Nanobody replacements against a DUF5348 protein

An aspartate stands out on one strand of the DUF5348 domain-containing protein from Sporolactobacillus, a negative charge at the end of a run of glycines and hydrophobic residues. It belongs to the site where the nanobody in this series is modelled to sit. All the structures and binding outcomes here come from computation, and none has been measured.

The target sequence: MNTPDEMYYNPERDRWTVDYQGHPCELHCGIGFDLIVGYYYLNCTLEFGNCWYVFTEGVRFNLNKKQRYQVIL

The starting nanobody: EVQLLESGGGEVQPGGSLRLSCAASGFTSSGSRMSWYRQAPGKQREWVSVIRAGGRTSYAESVKGRFTISRDNAKNTLYLQMSSLRAEDTAVYYCAKLSFSPDGPYNYWGQGTLVTVKP

Here is the predicted structure of the unmutated complex.
Amino acid sequence: MNTPDEMYYNPERDRWTVDYQGHPCELHCGIGFDLIVGYYYLNCTLEFGNCWYVFTEGVRFNLNKKQRYQVIL
Amino acid sequence: EVQLLESGGGEVQPGGSLRLSCAASGFTSSGSRMSWYRQAPGKQREWVSVIRAGGRTSYAESVKGRFTISRDNAKNTLYLQMSSLRAEDTAVYYCAKLSFSPDGPYNYWGQGTLVTVKP
């Protein structure tokens, strides 16, 4: 059973990280996951341009480095 | 060494069908998240469909009802059955597979297979 994992920004490494099965794992550009927003599951890819963002259904959403997000890998 | 090899692309008339395959080799897990993406000329690569570790699937709205993703874990092969094809489906289609290593998760990509829907 896959429960959501927490995705957060690590400023020391300039990388987004997920606590996956009790282990911090760095995410790389192009990785796909579900981003949970309310009761919606958005199929996203992690990208970097002028800032970190996720790309979903042709739309870019900029990530807030101070925000923790719920994801399913 | 890990590899993803797509096949099945080609030219097709509007309304036609194609089945794409993606053979995965060298991976330690056969059941992780796998996805199809596509990239049309001049556009950013976009997600098309996903099959998750538990087998649940999702589709981009533009292909829902027309495309079916499936997977044969014994053959380590991902499929995309495409039907009712339209000109806007013309793109290079890429297979992607999530893999976990001691250094973290990586999304591995194939080389792509071209699908052209004739005008």
């Amino acid at each position: 059973m896959n429960t959501p994992d927490e995705m957060y920004y690590n400023p020391e490494r300039d990388r987004w990280t997920v606590d996956y099965q009790g282990h911090p794992c760095e995410l790389h550009c192009g990785i796909g996951f579900d981003l949970i927003v309310g009761y919606y599951y958005l199929n996203c890819t992690l990208e970097f341009g002028n800032c970190w963002y996720v790309f979903t259904e042709g739309v870019r959403f900029n990530l807030n480095k101070k925000q923790r997000y719920q994801v399913i890998l | 060494e890990v590899q993803l090899l797509e096949s099945g692309g080609g030219e097709v008339q509007p309304g036609g069908s194609l089945r794409l395959s993606c053979a995965a080799s060298g991976f330690t897990s056969s059941g992780s998240r796998m996805s199809w993406y596509r990239q049309a000329p001049g556009k950013q690569r976009e997600w098309v469909s996903v099959i998750r570790a538990g087998g649940r699937t999702s589709y981009a709205e533009s292909v829902k009802g027309r495309f079916t993703i499936s997977r044969d874990n014994a053959k380590n092969t991902l499929y995309l059955q495409m039907s009712s094809l339209r000109a806007e489906d013309t793109a290079v289609y890429y297979c992607a597979k999530l893999s976990f290593s001691p250094d973290g998760p990586y999304n591995y990509w194939g080389q792509g297979t071209l699908v052209t829907v004739k005008p």

Residues are numbered sequentially along each chain, not by an antibody scheme. At the start, the binder's R33 in CDR1 and R52 in CDR2 form salt bridges with that aspartate, target D34. CDR3 lies across target Y20, C25, H28, I31 and L73, while framework residues Q44 and W47 reach target Y53, F55 and N43. Each trial is built on, and compared with, the best design so far, called the parent.

Trial 1, R52W+F100I+Y106A, makes the modelled interaction much weaker. In the parent, R52 pairs with target D34, F100 rests against target Y20 and L73, and Y106 leans on target H28. The variant cannot be placed reliably. Removing a charge and stripping aromatic rings from CDR3 could each hurt, but their effects are not separated.

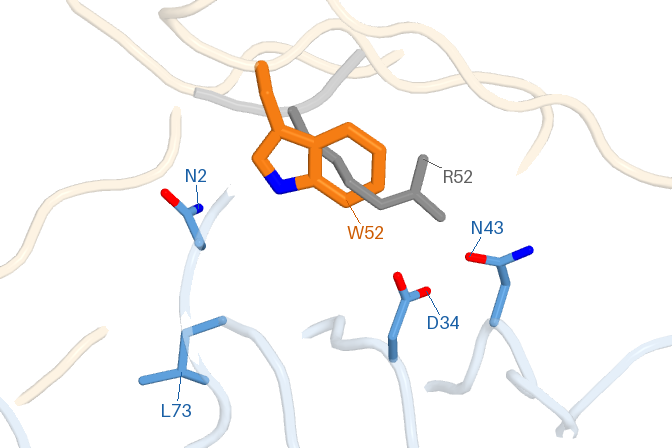
R52W near target N2, D34, N43 and L73, with the old side chain gray, the new one orange and target residues blue. In every panel, a dashed line is a polar contact in that particular model; some don't hold up in repeat predictions, and the text doesn't count them.

Trial 2 tries F100W+D103G+G104D in CDR3, and the modelled interaction gets stronger. The pose shifts, and the larger W100 keeps target Y20 and L73 while also reaching C25, L27 and I31. Binder L98 trades its side-chain packing for a backbone hydrogen bond with target G32. Neither G103 nor D104 makes a steady contact, so wider hydrophobic coverage is a plausible cause, though a reshaped loop could also contribute. This variant becomes the parent.

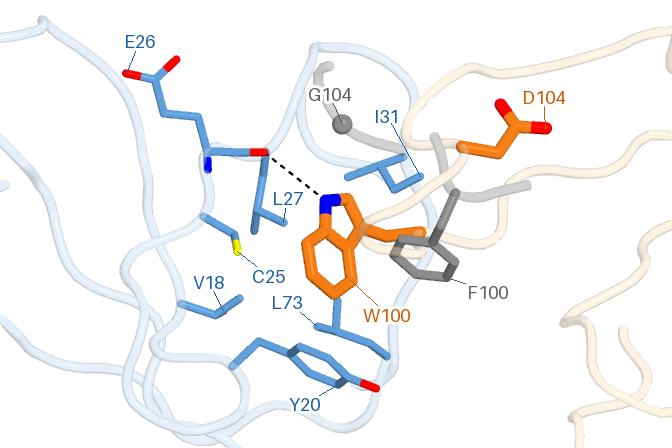
F100W and G104D near target Y20, C25, L27, I31 and L73, with the old binder laid onto the new pose.

With R33K+W100V+N107L in trial 3, the modelled interaction weakens sharply, and no dependable pose emerges. The parent's R33 lies along target G32 and F33 and bonds to D34 and N43, W100 covers the hydrophobic patch, and N107 hydrogen-bonds to the backbone of target C29 and G30. Lysine offers fewer hydrogen bonds, valine less surface and leucine no polar group, so any of them may be responsible.

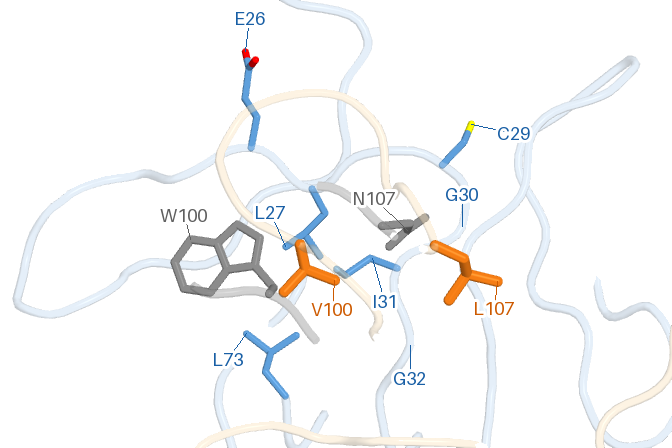
W100V and N107L near target L27, C29, G30 and I31, with the variant laid onto the parent's pose.

Trial 4, G54D+N107S, strengthens the modelled interaction and is carried forward. In CDR2, D54 grazes target N2, where glycine had no steady contact. S107 gives up the asparagine's hydrogen bonds and only brushes target C29, G30 and I31. These contacts do not explain the gain.

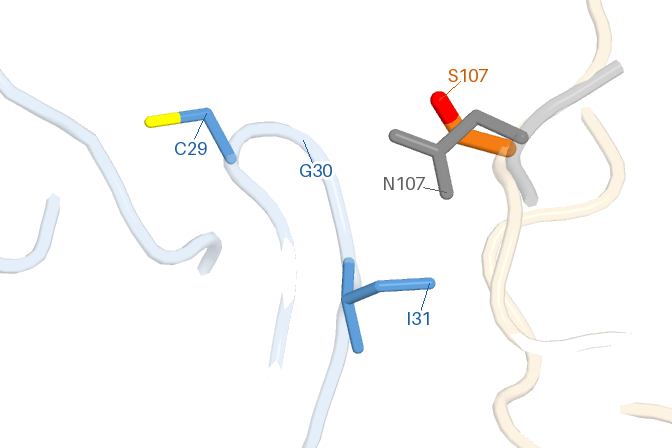
N107S beside target C29, G30 and I31.

Trial 5 brings D54S+L98F and a far weaker modelled interaction, with no trustworthy pose. The parent's D54 hardly meets the target, whereas L98 is held backbone to backbone with target G32. A rigid ring may fit poorly at such close quarters, although the serine's effect is not separated.

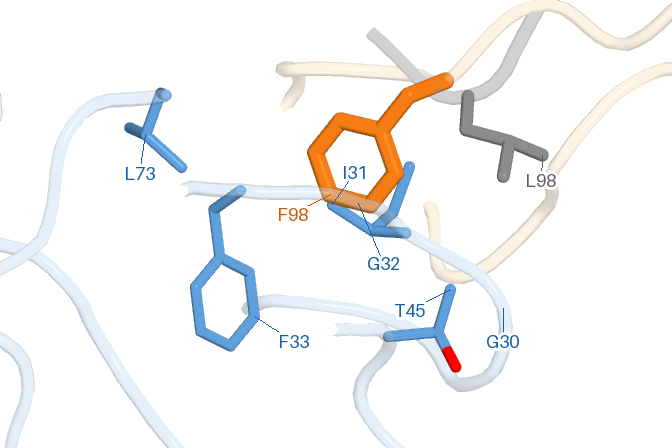
L98F near target I31, G32, F33 and L73, with the variant laid onto the parent's pose.

In trial 6, L98R+S99T+Y106N, the modelled interaction gets weaker. R98 keeps the backbone bond to target G32 and adds a hydrogen bond to target G30, while T99 skims target I31 as serine did. N106 replaces ring packing on target H28 with a hydrogen bond. The new polar contacts may not repay the cost of shedding water and losing the ring.

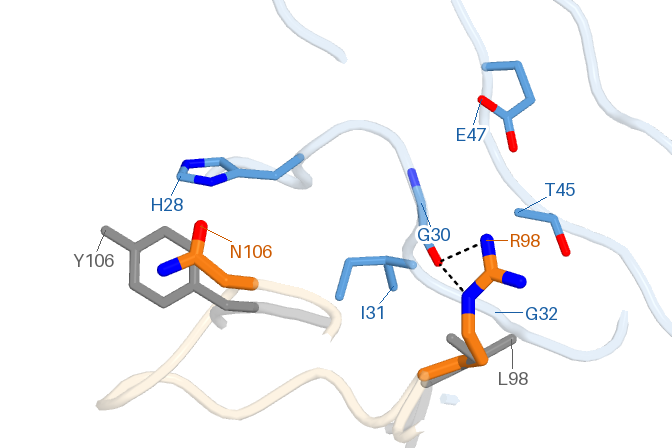
L98R and Y106N near target H28, G30, I31 and G32.

Trial 7 makes the single replacement L98V, and the modelled interaction becomes much weaker. Valine touches target I31, but the backbone bond to target G32 disappears, and binder P105 and Y106 both leave target H28. Valine branches right beside the backbone, which may disturb how the whole loop sits. Hydrophobic character alone does not seem to be enough here.

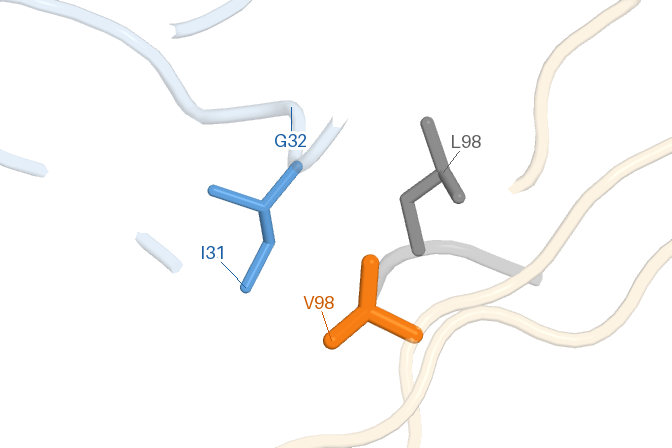
L98V beside target I31 and G32, with the old binder laid onto the new pose.

R33L, in trial 8, greatly weakens the modelled interaction and leaves the pose uncertain. Leucine can imitate the nonpolar stem that arginine lays along target G32 and F33. It cannot supply the salt bridge to target D34 or the hydrogen bonds to target F33 and N43, which suggests that arginine's charged tip matters.

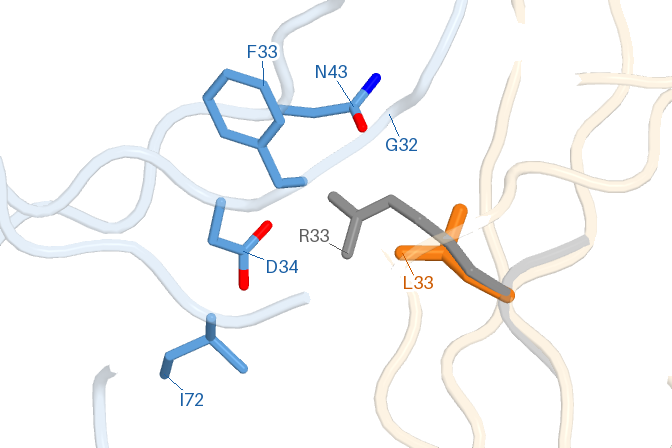
R33L near target G32, F33, D34 and N43, with the variant laid onto the parent's pose.

Trial 9 tests R33H+Y106L, and the modelled interaction is far weaker, again without a reliable pose. Histidine is shorter than arginine and mostly neutral, so it is probably a poor partner for target D34. Losing the tyrosine ring against target H28 may add to the cost.

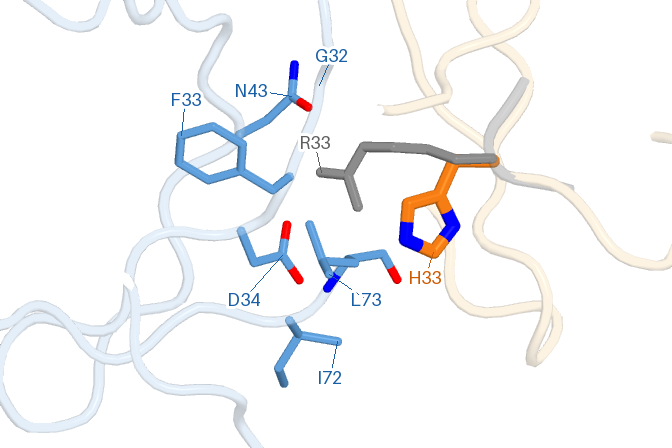
R33H near target G32, F33, D34 and N43, with the variant laid onto the parent's pose.

For R56W+Y59R+L98Y, trial 10, the modelled interaction is much weaker. The parent's R56 in CDR2 has its own salt bridge to target D34, Y59 has no steady contact, and L98 bonds to target G32. The lost charge or the bulky ring at 98 could be to blame, but the variant's placement is too uncertain to tell.

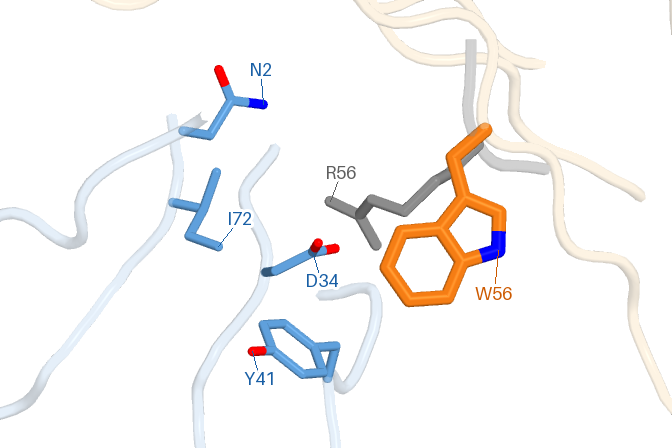
R56W near target N2, D34, Y41 and I72, with the variant laid onto the parent's pose.

Trial 11 is P105A, and the modelled interaction gets stronger. Proline rests against target H28, but its backbone nitrogen has no hydrogen to donate. Alanine has one, and in a shifted pose it forms backbone hydrogen bonds with target E26 and H28. This pairing of CDR3 with the target's strand is the likely benefit. Binder R33 moves its backbone partner from target F33 to I72, and binder R56 loses its salt bridge, so that bridge appears dispensable. The alanine is carried forward.

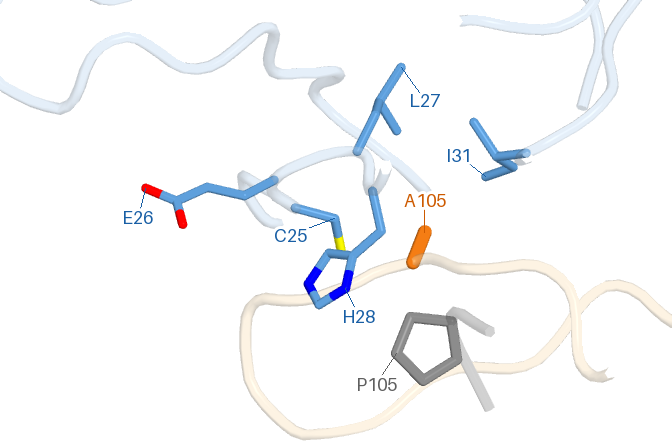
P105A beside target C25, E26, L27, H28 and I31.

Trial 12, R33T+D54W+A105V, leaves the modelled interaction far weaker. V105 preserves the backbone bonds and adds packing against target I31. However, T33 loses the arginine's contacts, including the bridge to target D34, and W54 loses the hydrogen bond that D54 now makes to target N2. Given trial 8, position 33 is the leading suspect.

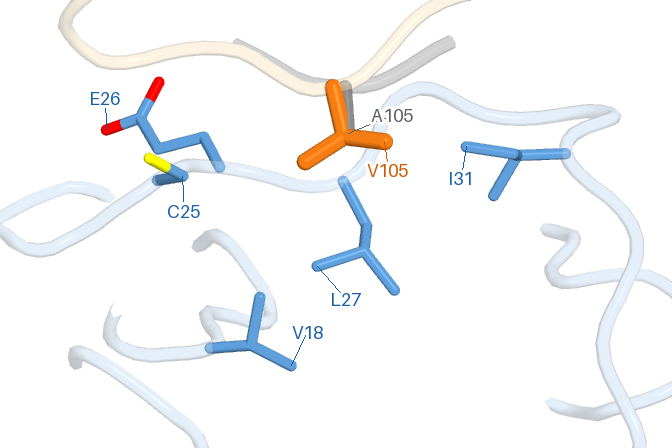
A105V near target C25, E26, L27 and I31.

With W100F+G103F+D104L in trial 13, the modelled interaction weakens. F100 touches target Y20 and L73, where this parent's tryptophan reaches only Y20, and F103 keeps the glycine's backbone bond to target E26. L104 removes a negative charge close to that glutamate but also gives up a hydrogen bond to target H28. That bond, or glycine's flexibility at 103, may be worth more than the relief from repulsion.

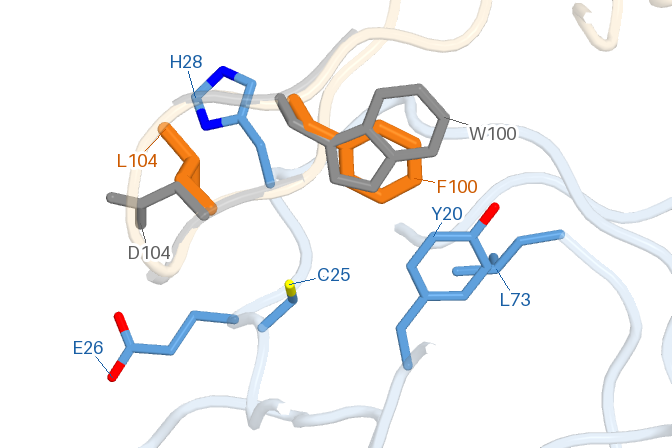
D104L and W100F near target Y20, E26, H28 and L73.

Trial 14 changes CDR2 with V50Q, and the modelled interaction weakens drastically. Valine only grazes target N43, yet the variant has no dependable pose. So light a contact does not explain the loss; perhaps a longer, polar side chain lacks room.

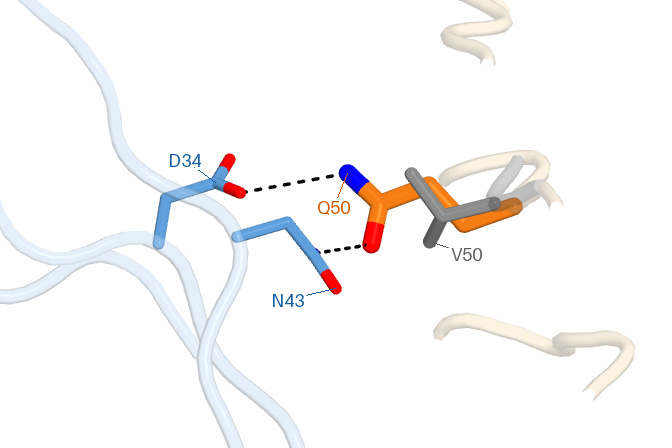
V50Q beside target D34 and N43.

In trial 15, W100F+S107N gives a stronger modelled interaction and becomes the parent. Both replacements restore starting residues. F100 keeps target Y20 and adds L73, while N107 keeps serine's hydrogen bond to target G30 and also nestles against G30 and I31. In the framework, Q44 gains a hydrogen bond to target Y53 and W109 meets target G30. Neither replacement is isolated, but the opposite changes were part of earlier gains, so the preferred side chains may depend on the loop's pose.

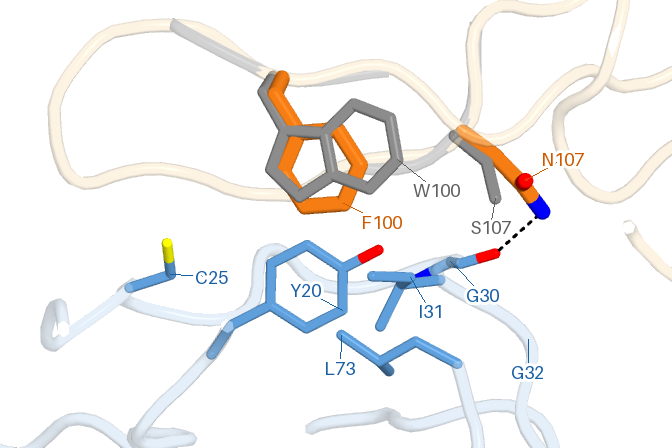
S107N and W100F near target Y20, G30, I31 and L73.

Trial 16, R52D+A53G, makes the modelled interaction much weaker. The salt bridge from R52 to target D34 is gone, and D52 merely brushes target N2. Position 53 makes no steady contact before or after. Reversing the charge near the target's aspartate is the likelier cause, though glycine may also loosen CDR2.

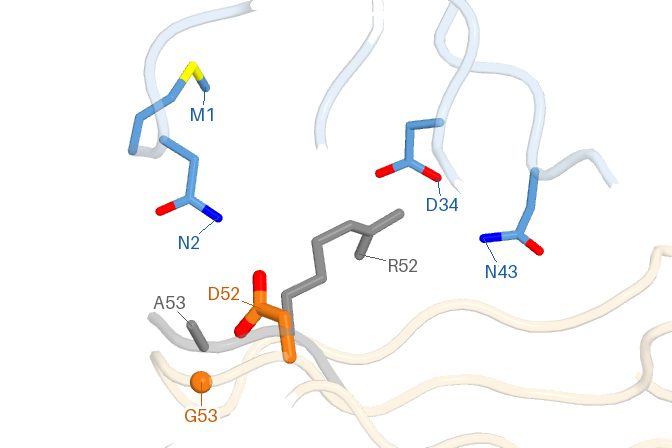
R52D and A53G near target N2, D34 and N43.

Under S29V+L98N in trial 17, the modelled interaction is far weaker. Position 29 in CDR1 has no steady contact either way. This parent's L98 sits against target I31 and L73; asparagine keeps I31, loses L73 and hydrogen-bonds to the backbone of target G32. Some polar contacts appear elsewhere, but framework W47, E61 and W109 lose theirs or their packing. An amide probably suits this hydrophobic spot poorly.

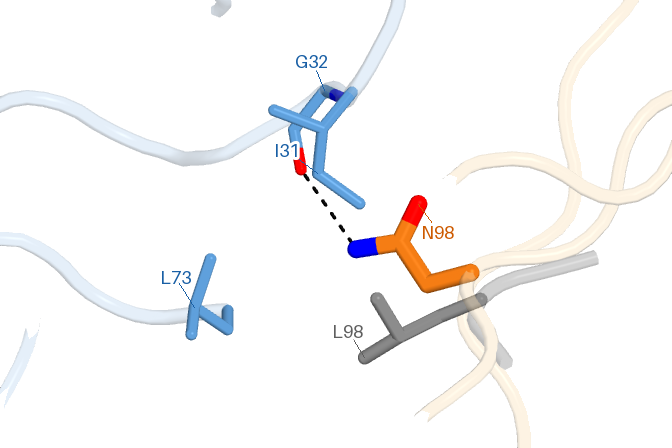
L98N beside target I31, G32 and L73.

Trial 18 applies R33L to the current parent, and the modelled interaction again weakens greatly. Leucine touches target L73 but loses the bridge to target D34 and the hydrogen bond to the backbone of target I72. Binder L98 and F100 both come away from target L73, and new contacts from framework Y37 apparently cannot compensate.

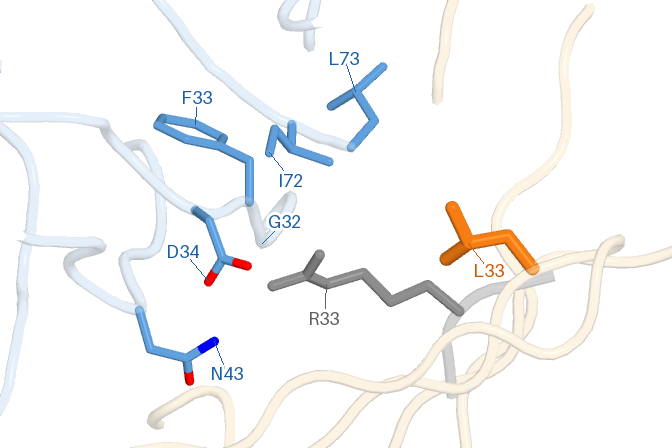
R33L near target G32, F33, D34, I72 and L73.

The best design overall comes from trial 15: EVQLLESGGGEVQPGGSLRLSCAASGFTSSGSRMSWYRQAPGKQREWVSVIRADGRTSYAESVKGRFTISRDNAKNTLYLQMSSLRAEDTAVYYCAKLSFSPGDAYNYWGQGTLVTVKP

It differs from the start by G54D+D103G+G104D+P105A, and its modelled interaction is far stronger. Of those replacements, only P105A is tested alone.

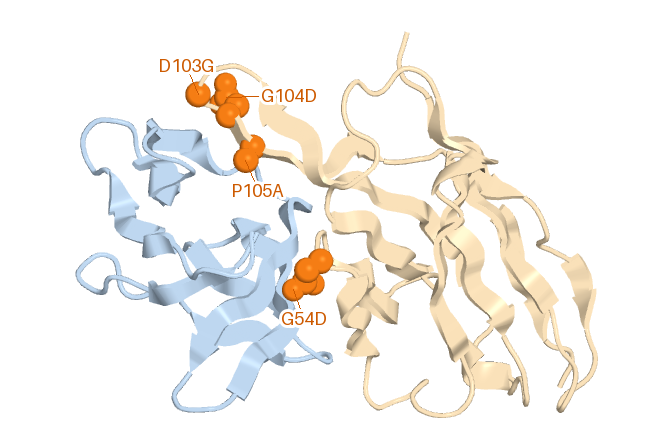
The whole final complex, with the target pale blue, the binder pale orange and the side chains that differ from the start as orange spheres.

Against this target, the predictions favor arginines at binder positions 33 and 52, facing target D34, with the firmest evidence for R33. They favor leucine at 98 against target I31 and L73, and an aromatic ring at 100 against target Y20. They also favor a CDR3 backbone free to pair with target E26 and H28, with alanine rather than proline at 105. G103, D104 and Y106 support that stretch, and N107 bonds to target G30, though these are only tested in combinations. Framework Q44, W47 and W109 complete the surface but are never varied.

The predictions argue against replacing R33 with shorter or neutral residues, and against valine at 98 or glutamine at 50. Less directly, they disfavor an acid at 52 and aromatic or polar side chains at 98. The preferred binder offers positive charge to the aspartate, well-fitted hydrophobic side chains to the patch beside it, and available backbone to the strand.